Our starting design is a nanobody directed at 8-oxo-dGTP diphosphatase from Actinomycetes.

Here is the target: MSVVVGAVIVRDGRVLAARRTRPVDLAGQWEFPGGKVEEGENLEEALARELKEELNSTISVMGEVVDGGAPWRISDKHVLRLFLATVVTGEPTAGEDHDQLRWLLPSDLGEVAWLPSDQLALPAVRRAVGSQATH

And here is the binder: QVQLQESGGGLVQAGGSLRLSCAASGNTSGIDIMGWYRQAPGKEREFVAGINGDTTVYADSVKGRFTISRDNAKNTVYLQMNSLKPEDTAVYYCAAFEFSRFSMYWGQGTQVTVSS

Modelled complex:
């Protein structure tokens, strides 16, 4: 199974969501930034590469979202793995693959239309981020 | 290449139940995730429920009242809606997602009206 990694970037109790510009069918849908793991990369290397490319930012991984649905099978060949993270350098900015970024409270994640694969993970993300906010 | 056909909508009194069906046809072998969305007048389309294999997910507003299920042999997804409220009034859309093509397919929608 190939792995797609995504970052659940937390700041001030909010989660970063990015709105896609492509392909046309998915333009306007929101996702956790990330992408496919390339040959020769471990998961953190892939995540760091993707976030530098997409958001011009570096992150620190705090842990994997591991509730009962993870890793989420998103096709016959791919699973989604999500990692809680914080921004270390750079202010996340939308690159060419995204046209908008939003910082959402866990309770407000439903305000945007998520990519269907990421939609599957939202209950676990709410719990993981909500747990962080209470500490 | 994928066609989705919803059925089962209608008028029902508050507290009642409806069961929606969505039959997928065409080149369905690549569909990975199926789900239900709804759009009330003057509002944006919102997620209701999704299913991939045994994983199900629900919007908070319907959790505990709605159940999504799938009959793989018939390529059909169902939405059992119980304890309906006037706020559930909307056009309900079936959707299918094919990850390898990054493609989203939509049905035509079926009206659900819940009267007080």
């Amino acid at each position: 199974m190939s792995v797609v990694v995504g970052a659940v970037i937390v700041r001030d109790g909010r989660v970063l969501a990015a709105r896609r510009t492509r392909p046309v069918d998915l333009a306007g849908q929101w996702e956790f930034p990330g992408g496919k793991v390339e040959e020769g990369e471990n998961l953190e290397e892939a995540l760091a590469r993707e976030l530098k490319e997409e958001l011009n930012s570096t992150i620190s991984v705090m842990g994997e979202v591991v509730d009962g649905g993870a890793p989420w099978r998103i096709s016959d060949k791919h699973v989604l793995r999500l990692f809680l993270a914080t921004v270390v350098t750079g202010e996340p900015t939308a690159g060419e693959d995204h046209d908008q970024l939003r910082w959402l409270l866990p309770s407000d994640l439903g305000e945007v239309a998520w990519l269907p694969s990421d939609q599957l993970a939202l209950p676990a993300v709410r719990r993981a981020v909500g747990s962080q906010a209470t500490h | 290449q994928v066609q989705l056909q919803e059925s089962g909508g209608g008028l029902v009194q508050a507290g009642g139940s409806l069961r929606l069906s969505c039959a997928a046809s065409g080149n369905t072998s690549g569909i990975d995730i199926m789900g239900w969305y709804r759009q009330a007048p003057g509002k944006e389309r919102e997620f209701v429920a999704g299913i991939n294999g045994d994983t199900t997910v629900y919007a908070d507003s319907v959790k505990g009242r709605f159940t999504i299920s799938r009959d793989n042999a018939k390529n059909t997804v169902y939405l059992q809606m119980n304890s309906l409220k006037p706020e559930d009034t909307a056009v309900y859309y079936c959707a299918a997602f094919e990850f390898s093509r990054f493609s989203m397919y939509w049905g035509q929608g079926t009206q659900v009206t819940v009267s007080s």

Every structure and change in binding that follows is computed, not measured. Numbering is sequential along each chain, with no antibody scheme.

The binder sits on a largely hydrophobic surface. CDR1 lies against target I74, S75 and the helical stretch from P116 to L120. CDR2 meets the same helix, while CDR3 spans target L26, P116 and H78. Each step makes substitutions in the best binder so far, which we call the parent.

## Step 1: I33L and N52V

We begin with I33L in CDR1 and N52V in CDR2. I33 rests on target P116, S117 and L120, while N52 touches L120 and hydrogen-bonds to the target's R73 backbone. According to the prediction, the variant binds worse than the parent. No reliable pose emerges. Valine's side chain cannot make that bond, but either substitution could be responsible.

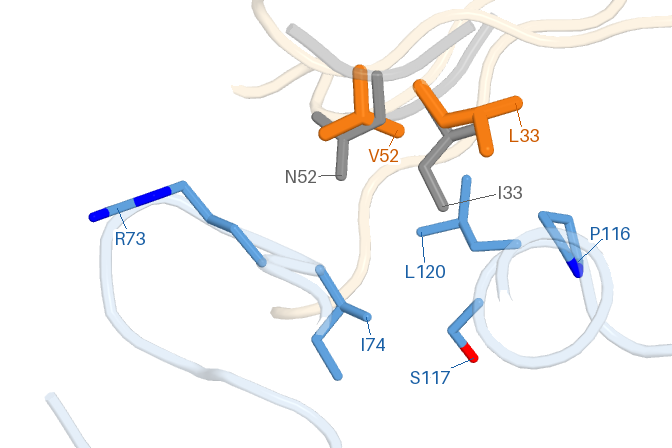
I33L and N52V near target R73, P116 and L120, with old side chains gray, new ones orange and target residues blue. Dashes in these pictures mark polar contacts in a single prediction; the discussion ignores those that don't recur across predictions.

## Step 2: D32Y and I33R

D32Y replaces a CDR1 aspartate touching target I74 and S75, and I33R replaces the isoleucine on the helix. By the model's reckoning, this is a far weaker binder than the parent. Its placement is uncertain, though a charge on that hydrophobic patch is plausibly costly.

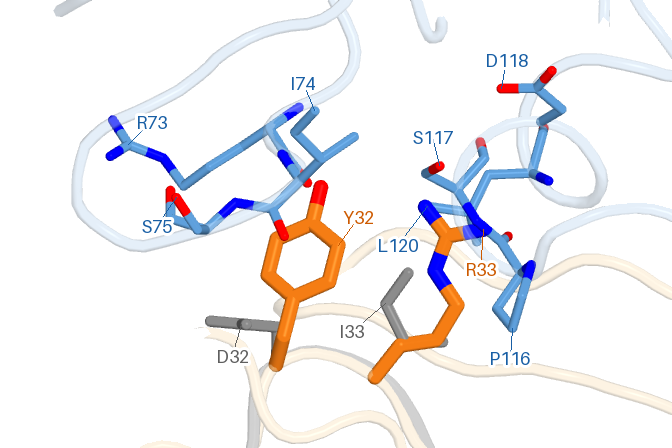
D32Y and I33R laid onto the parent's pose, near target I74, S75 and L120.

## Step 3: F97W and F102W

F97W and F102W enlarge two CDR3 rings. F97 contacts target L26, L115 and P116, and F102 contacts P23 and L26. As I read the prediction, this is close to a non-event for binding, so the parent stays. W97 keeps its partners, and W102 trades target P23 for L115. Binder Y37 gains hydrogen bonds while I33 and N52 lose target L120, so the effects may cancel.

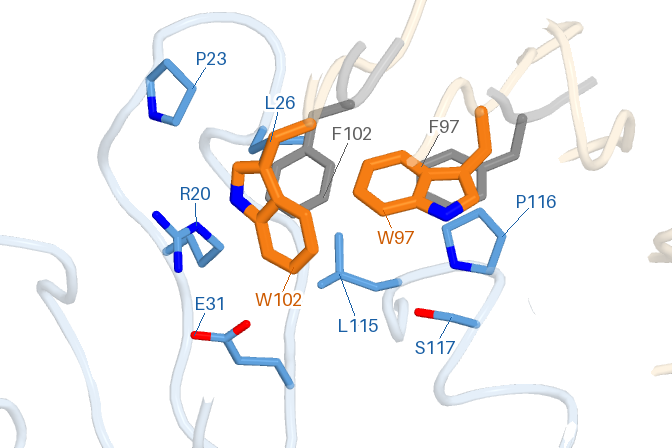
F97W and F102W with target P23, L26, L115 and P116.

## Step 4: D32S and F97W

Now F97W, at the ring touching target L115 and P116, comes with D32S, which removes the charge beside target S75. The computed verdict is a badly impaired binder. There is no dependable pose, but because W97 is tolerated in step 3, I suspect D32S.

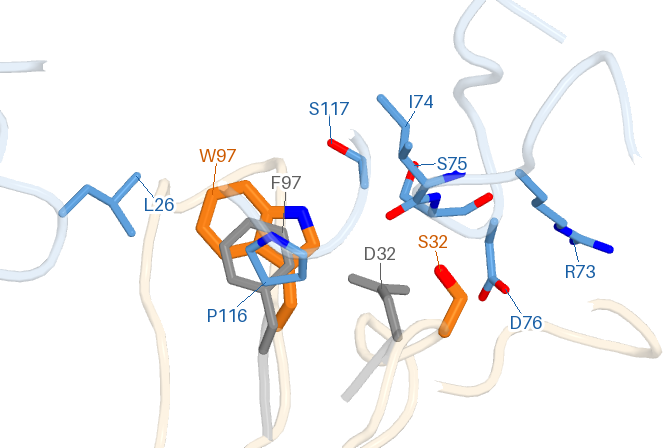
D32S and F97W with target L26, I74, S75 and P116.

## Step 5: I33V and F102Y

I33V shortens the side chain on the target helix, and F102Y adds a hydroxyl to the ring against target P23 and L26. The variant is predicted to bind worse than the parent. Looser helix packing is possible, but without a trustworthy structure the cause stays open.

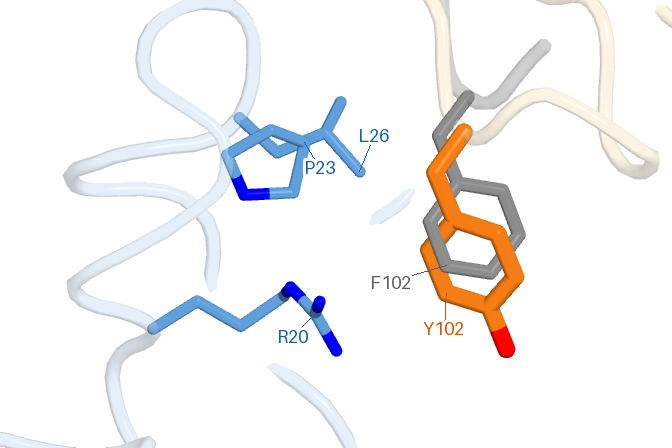
F102Y beside target R20, P23 and L26.

## Step 6: I33L and F99L

I33L reshapes the helix contact, while F99L removes a CDR3 ring lying against target K36, I74, S75 and H78. The model reckons this a far weaker binder than the parent. It cannot place the variant confidently, and we cannot separate the two effects.

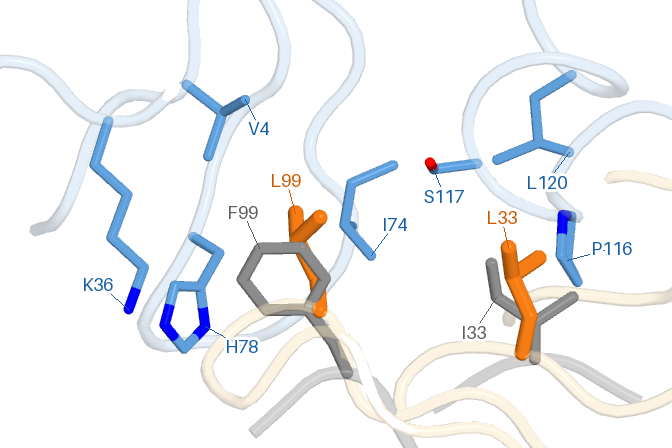
I33L and F99L with target K36, H78, P116 and L120.

## Step 7: N52G and F102R

N52G deletes the side chain bonded to the target's R73 backbone, and F102R replaces the ring on target P23 and L26. I read the prediction as a gain for binding, and this becomes the parent.

G52 only grazes target I74 and L120. R102 keeps the ring's partners despite the positive charge of target R20 nearby. In CDR1, S29 and D32 gain hydrogen bonds to target K77 and S75, and I33 reaches I74. Perhaps glycine lets that loop settle closer.

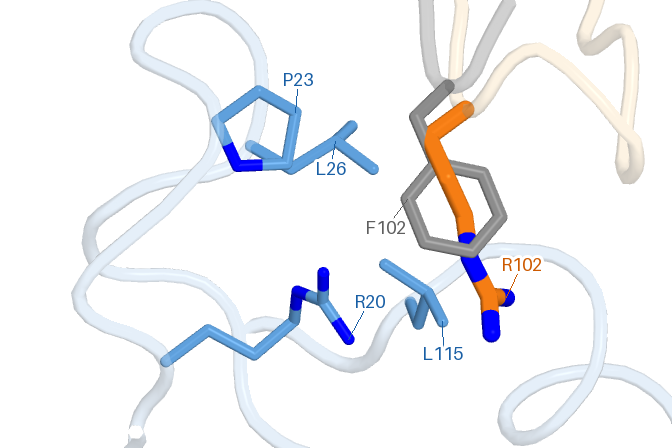
F102R among target R20, P23, L26 and L115.

## Step 8: F97V and S100D

In CDR3, F97V shrinks the residue on target L26, L115 and P116, and S100D puts an acid where serine touches target H78. The predicted verdict is severe impairment. No pose is convincing, though valine may leave that hydrophobic patch underfilled.

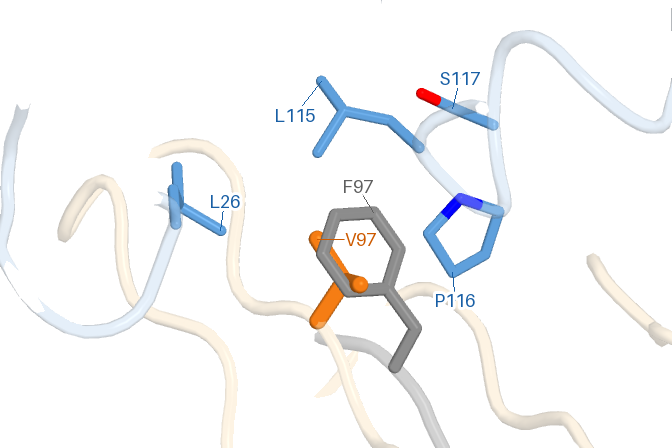
F97V with target L26, L115 and P116.

## Step 9: S29D and I33L

S29D changes a CDR1 residue whose backbone bonds to target K77, and I33L changes the one spanning target I74 and the helix. According to the prediction, binding is far worse than the parent's. The pose is unresolved, but leucine at 33 is a recurring suspect.

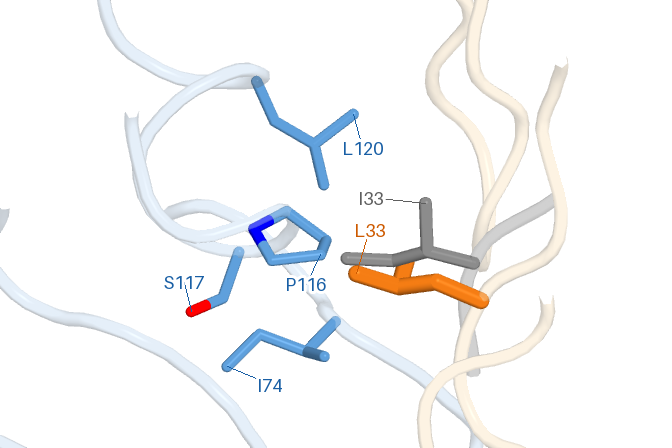
I33L with target I74, P116, S117 and L120.

## Step 10: F99V

F99V comes alone, replacing a ring that now touches target V4, I74, H78 and S117. By the model's reckoning, this is a far stronger binder, and we carry it forward. Of those partners V99 keeps only H78, to which binder S100 gains a hydrogen bond. The ring may have been crowding the site, so more contact need not mean a better fit.

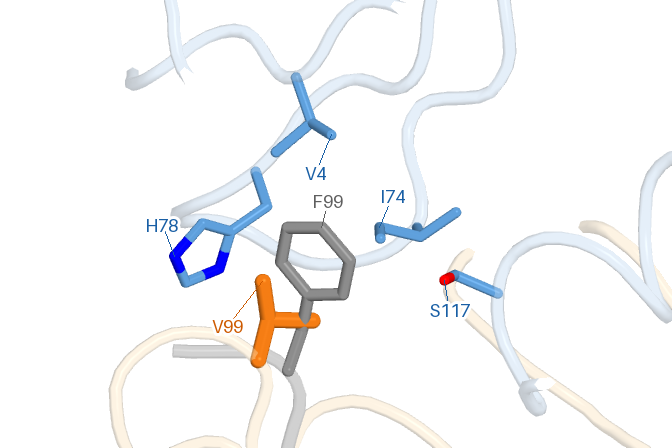
F99V with target V4, I74, H78 and S117.

## Step 11: I33S and V99N

I33S and V99N put polar groups where isoleucine meets target I74 and the helix, and where valine meets target H78. I see a large predicted loss for binding. The model offers no firm pose, but both sites may prefer nonpolar side chains, which shed water more cheaply.

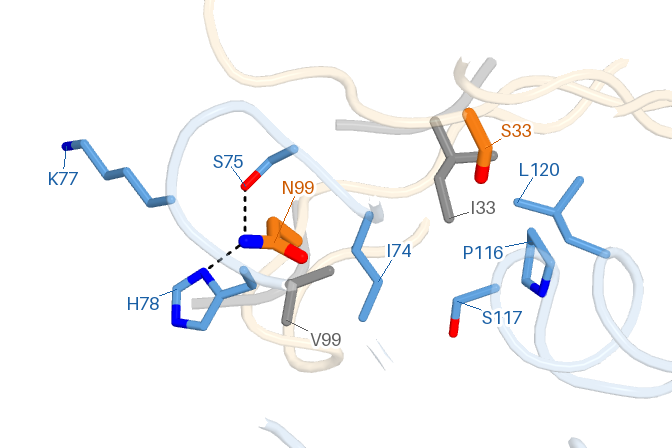
I33S and V99N with target I74, H78, P116 and L120.

## Step 12: G52N and R102L

G52N restores asparagine where glycine skims target R73, I74 and L120. R102L neutralizes the residue on target P23 and L26, near R20. The computed verdict is a greatly impaired binder.

L102 keeps the packing and N52 regains its bond to the target backbone. However, D32 loses hydrogen bonds to target S75 and H78, and I33 loses I74, which suggests a disturbed CDR1.

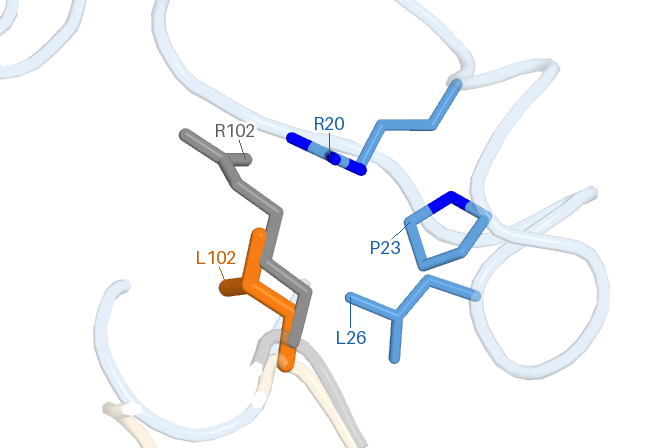
R102L beside target R20, P23 and L26.

## Step 13: G52N

Here G52N alone replaces that lightly touching glycine. The prediction has it binding worse than the parent. N52 bonds to target R73 again, the pose shifts, and the same CDR1 contacts disappear. That bond apparently costs more than it returns. The milder loss also suggests that R102L does harm of its own in step 12.

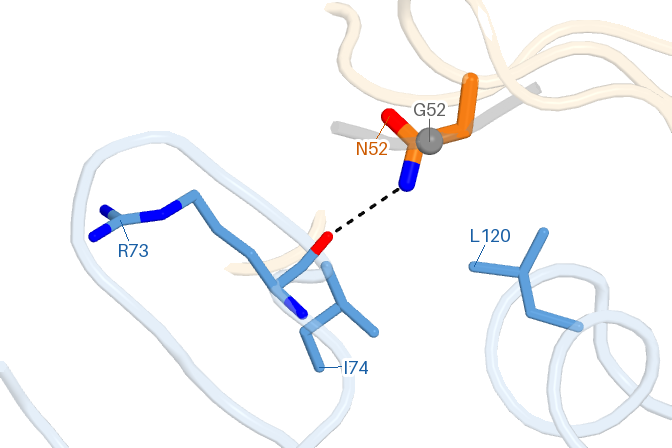
G52N with target R73, I74 and L120.

## Step 14: I33L and S103K

I33L, against target I74 and the helix, now joins S103K in CDR3, where serine brushes target D25. The model rates this far weaker than the parent. L33 keeps its partners and K103 forms a salt bridge with D25, while binder T55 and F97 lose target W72 and L115. The contacts hardly explain so large a drop, though leucine's different branching may matter.

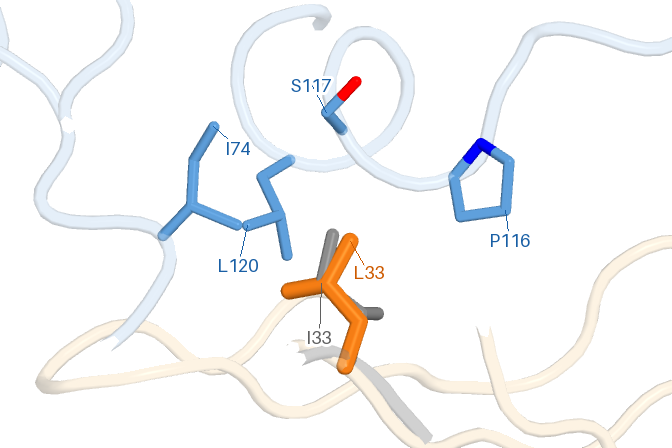
I33L amid target I74, P116, S117 and L120.

## Step 15: D32T

D32T replaces an aspartate that hydrogen-bonds to target S75 and H78 and forms a salt bridge with K77. To my eye, the prediction is a heavy loss for binding. We get no reliable structure, but neutral threonine cannot keep the salt bridge, so the carboxylate probably matters.

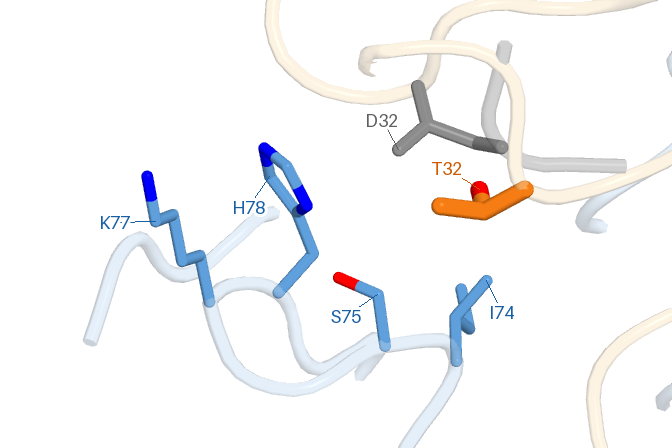
D32T with target S75, K77 and H78.

## Step 16: V57L and S103R

V57L enlarges a CDR2 residue on target Q119, L120 and P123, and S103R replaces the serine just reaching target D25. The computed verdict is an improved binder, our new parent.

L57 keeps the same partners and R103 forms a salt bridge with D25. Binder Y37, in the framework, gains hydrogen bonds to target Q29 and the W114 backbone, though D32 lets go of target S75. Fuller packing or the charge pair could help, but neither is isolated, and lysine's bridge does not rescue step 14.

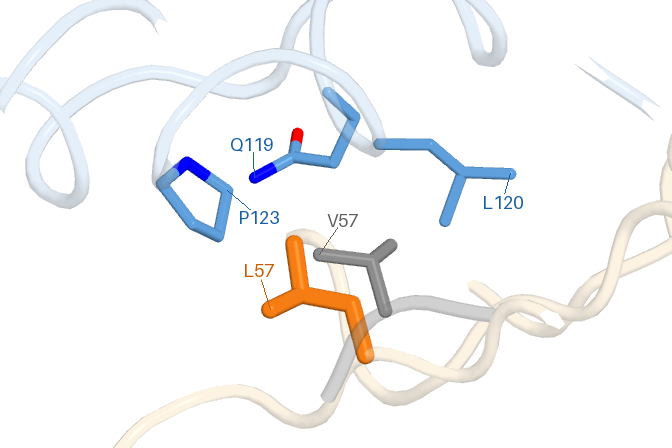
V57L against target Q119, L120 and P123.

## Step 17: I51V and T55N

I51V and T55N alter CDR2 residues that scarcely reach target L120. According to the prediction, the variant binds far worse than the parent. V51 makes no lasting contact, and N55 bonds to the target's R73 backbone. Binder I33 loses target I74, and Y37 loses Q29 and A113. As with N52, reaching R73 may pull the binder out of position.

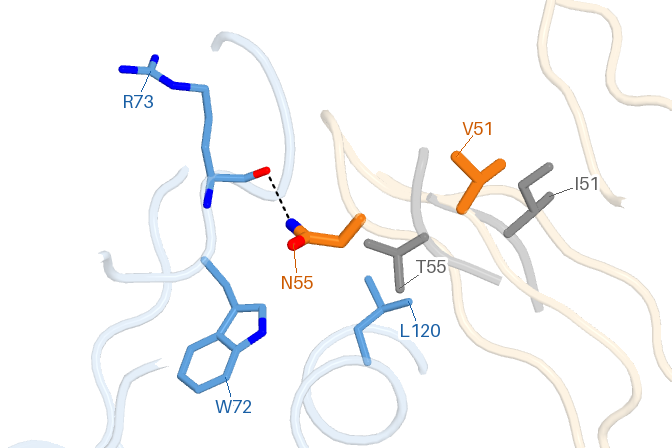
I51V and T55N with target W72, R73 and L120.

## Step 18: G52N and R103S

G52N replaces the glycine skimming target I74, S75 and L120, and R103S removes the arginine paired with target D25. By the model's reckoning, this is far weaker than the parent. N52 bonds to target R73, S103 hardly meets D25, and I33 loses target I74 and L120. The lost bridge and looser packing probably both contribute.

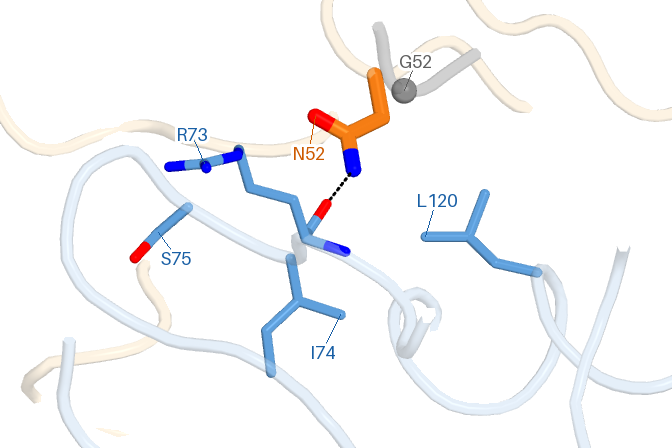
G52N with target R73, I74, S75 and L120.

## What this target wants

The best design comes from step 16 and carries N52G, V57L, F99V, F102R and S103R. It is predicted to bind far better than the start, with a confidently modelled interface.

Here is its sequence: QVQLQESGGGLVQAGGSLRLSCAASGNTSGIDIMGWYRQAPGKEREFVAGIGGDTTLYADSVKGRFTISRDNAKNTVYLQMNSLKPEDTAVYYCAAFEVSRRRMYWGQGTQVTVSS

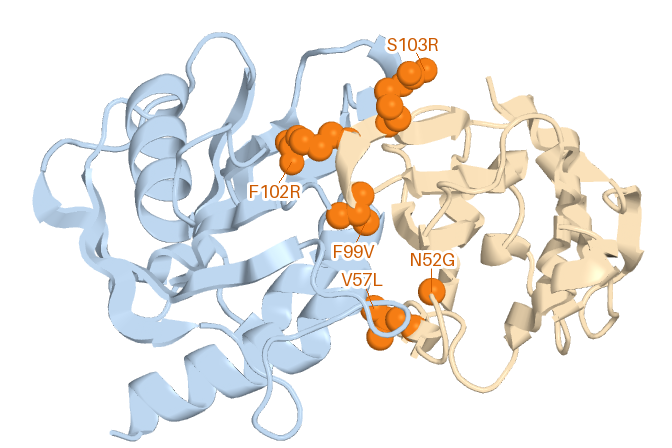
The final complex, with the target pale blue, the binder pale orange and the substituted side chains as orange spheres.

The predictions favor a hydrophobic center, with binder I33 between target I74 and the helix, F97 on target L115 and P116, and L57 on target Q119, L120 and P123. Around it they favor complementary charges, with binder D32 facing target K77 and R103 facing target D25. The final model also pairs binder R102 with target E31, which may explain why arginine suits a site near R20. The framework joins in, with Y37 bonding to target Q29 and E44 to target R19.

Elsewhere they favor less bulk: glycine at binder position 52, and valine at 99, which the final model places on target V79 and L80. They argue against removing D32's charge, and against CDR2 asparagines that reach target R73 at the expense of I33's packing. Finally, they favor leaving I33 alone, since every variant that changes it is predicted to bind worse, although each also carries a second substitution.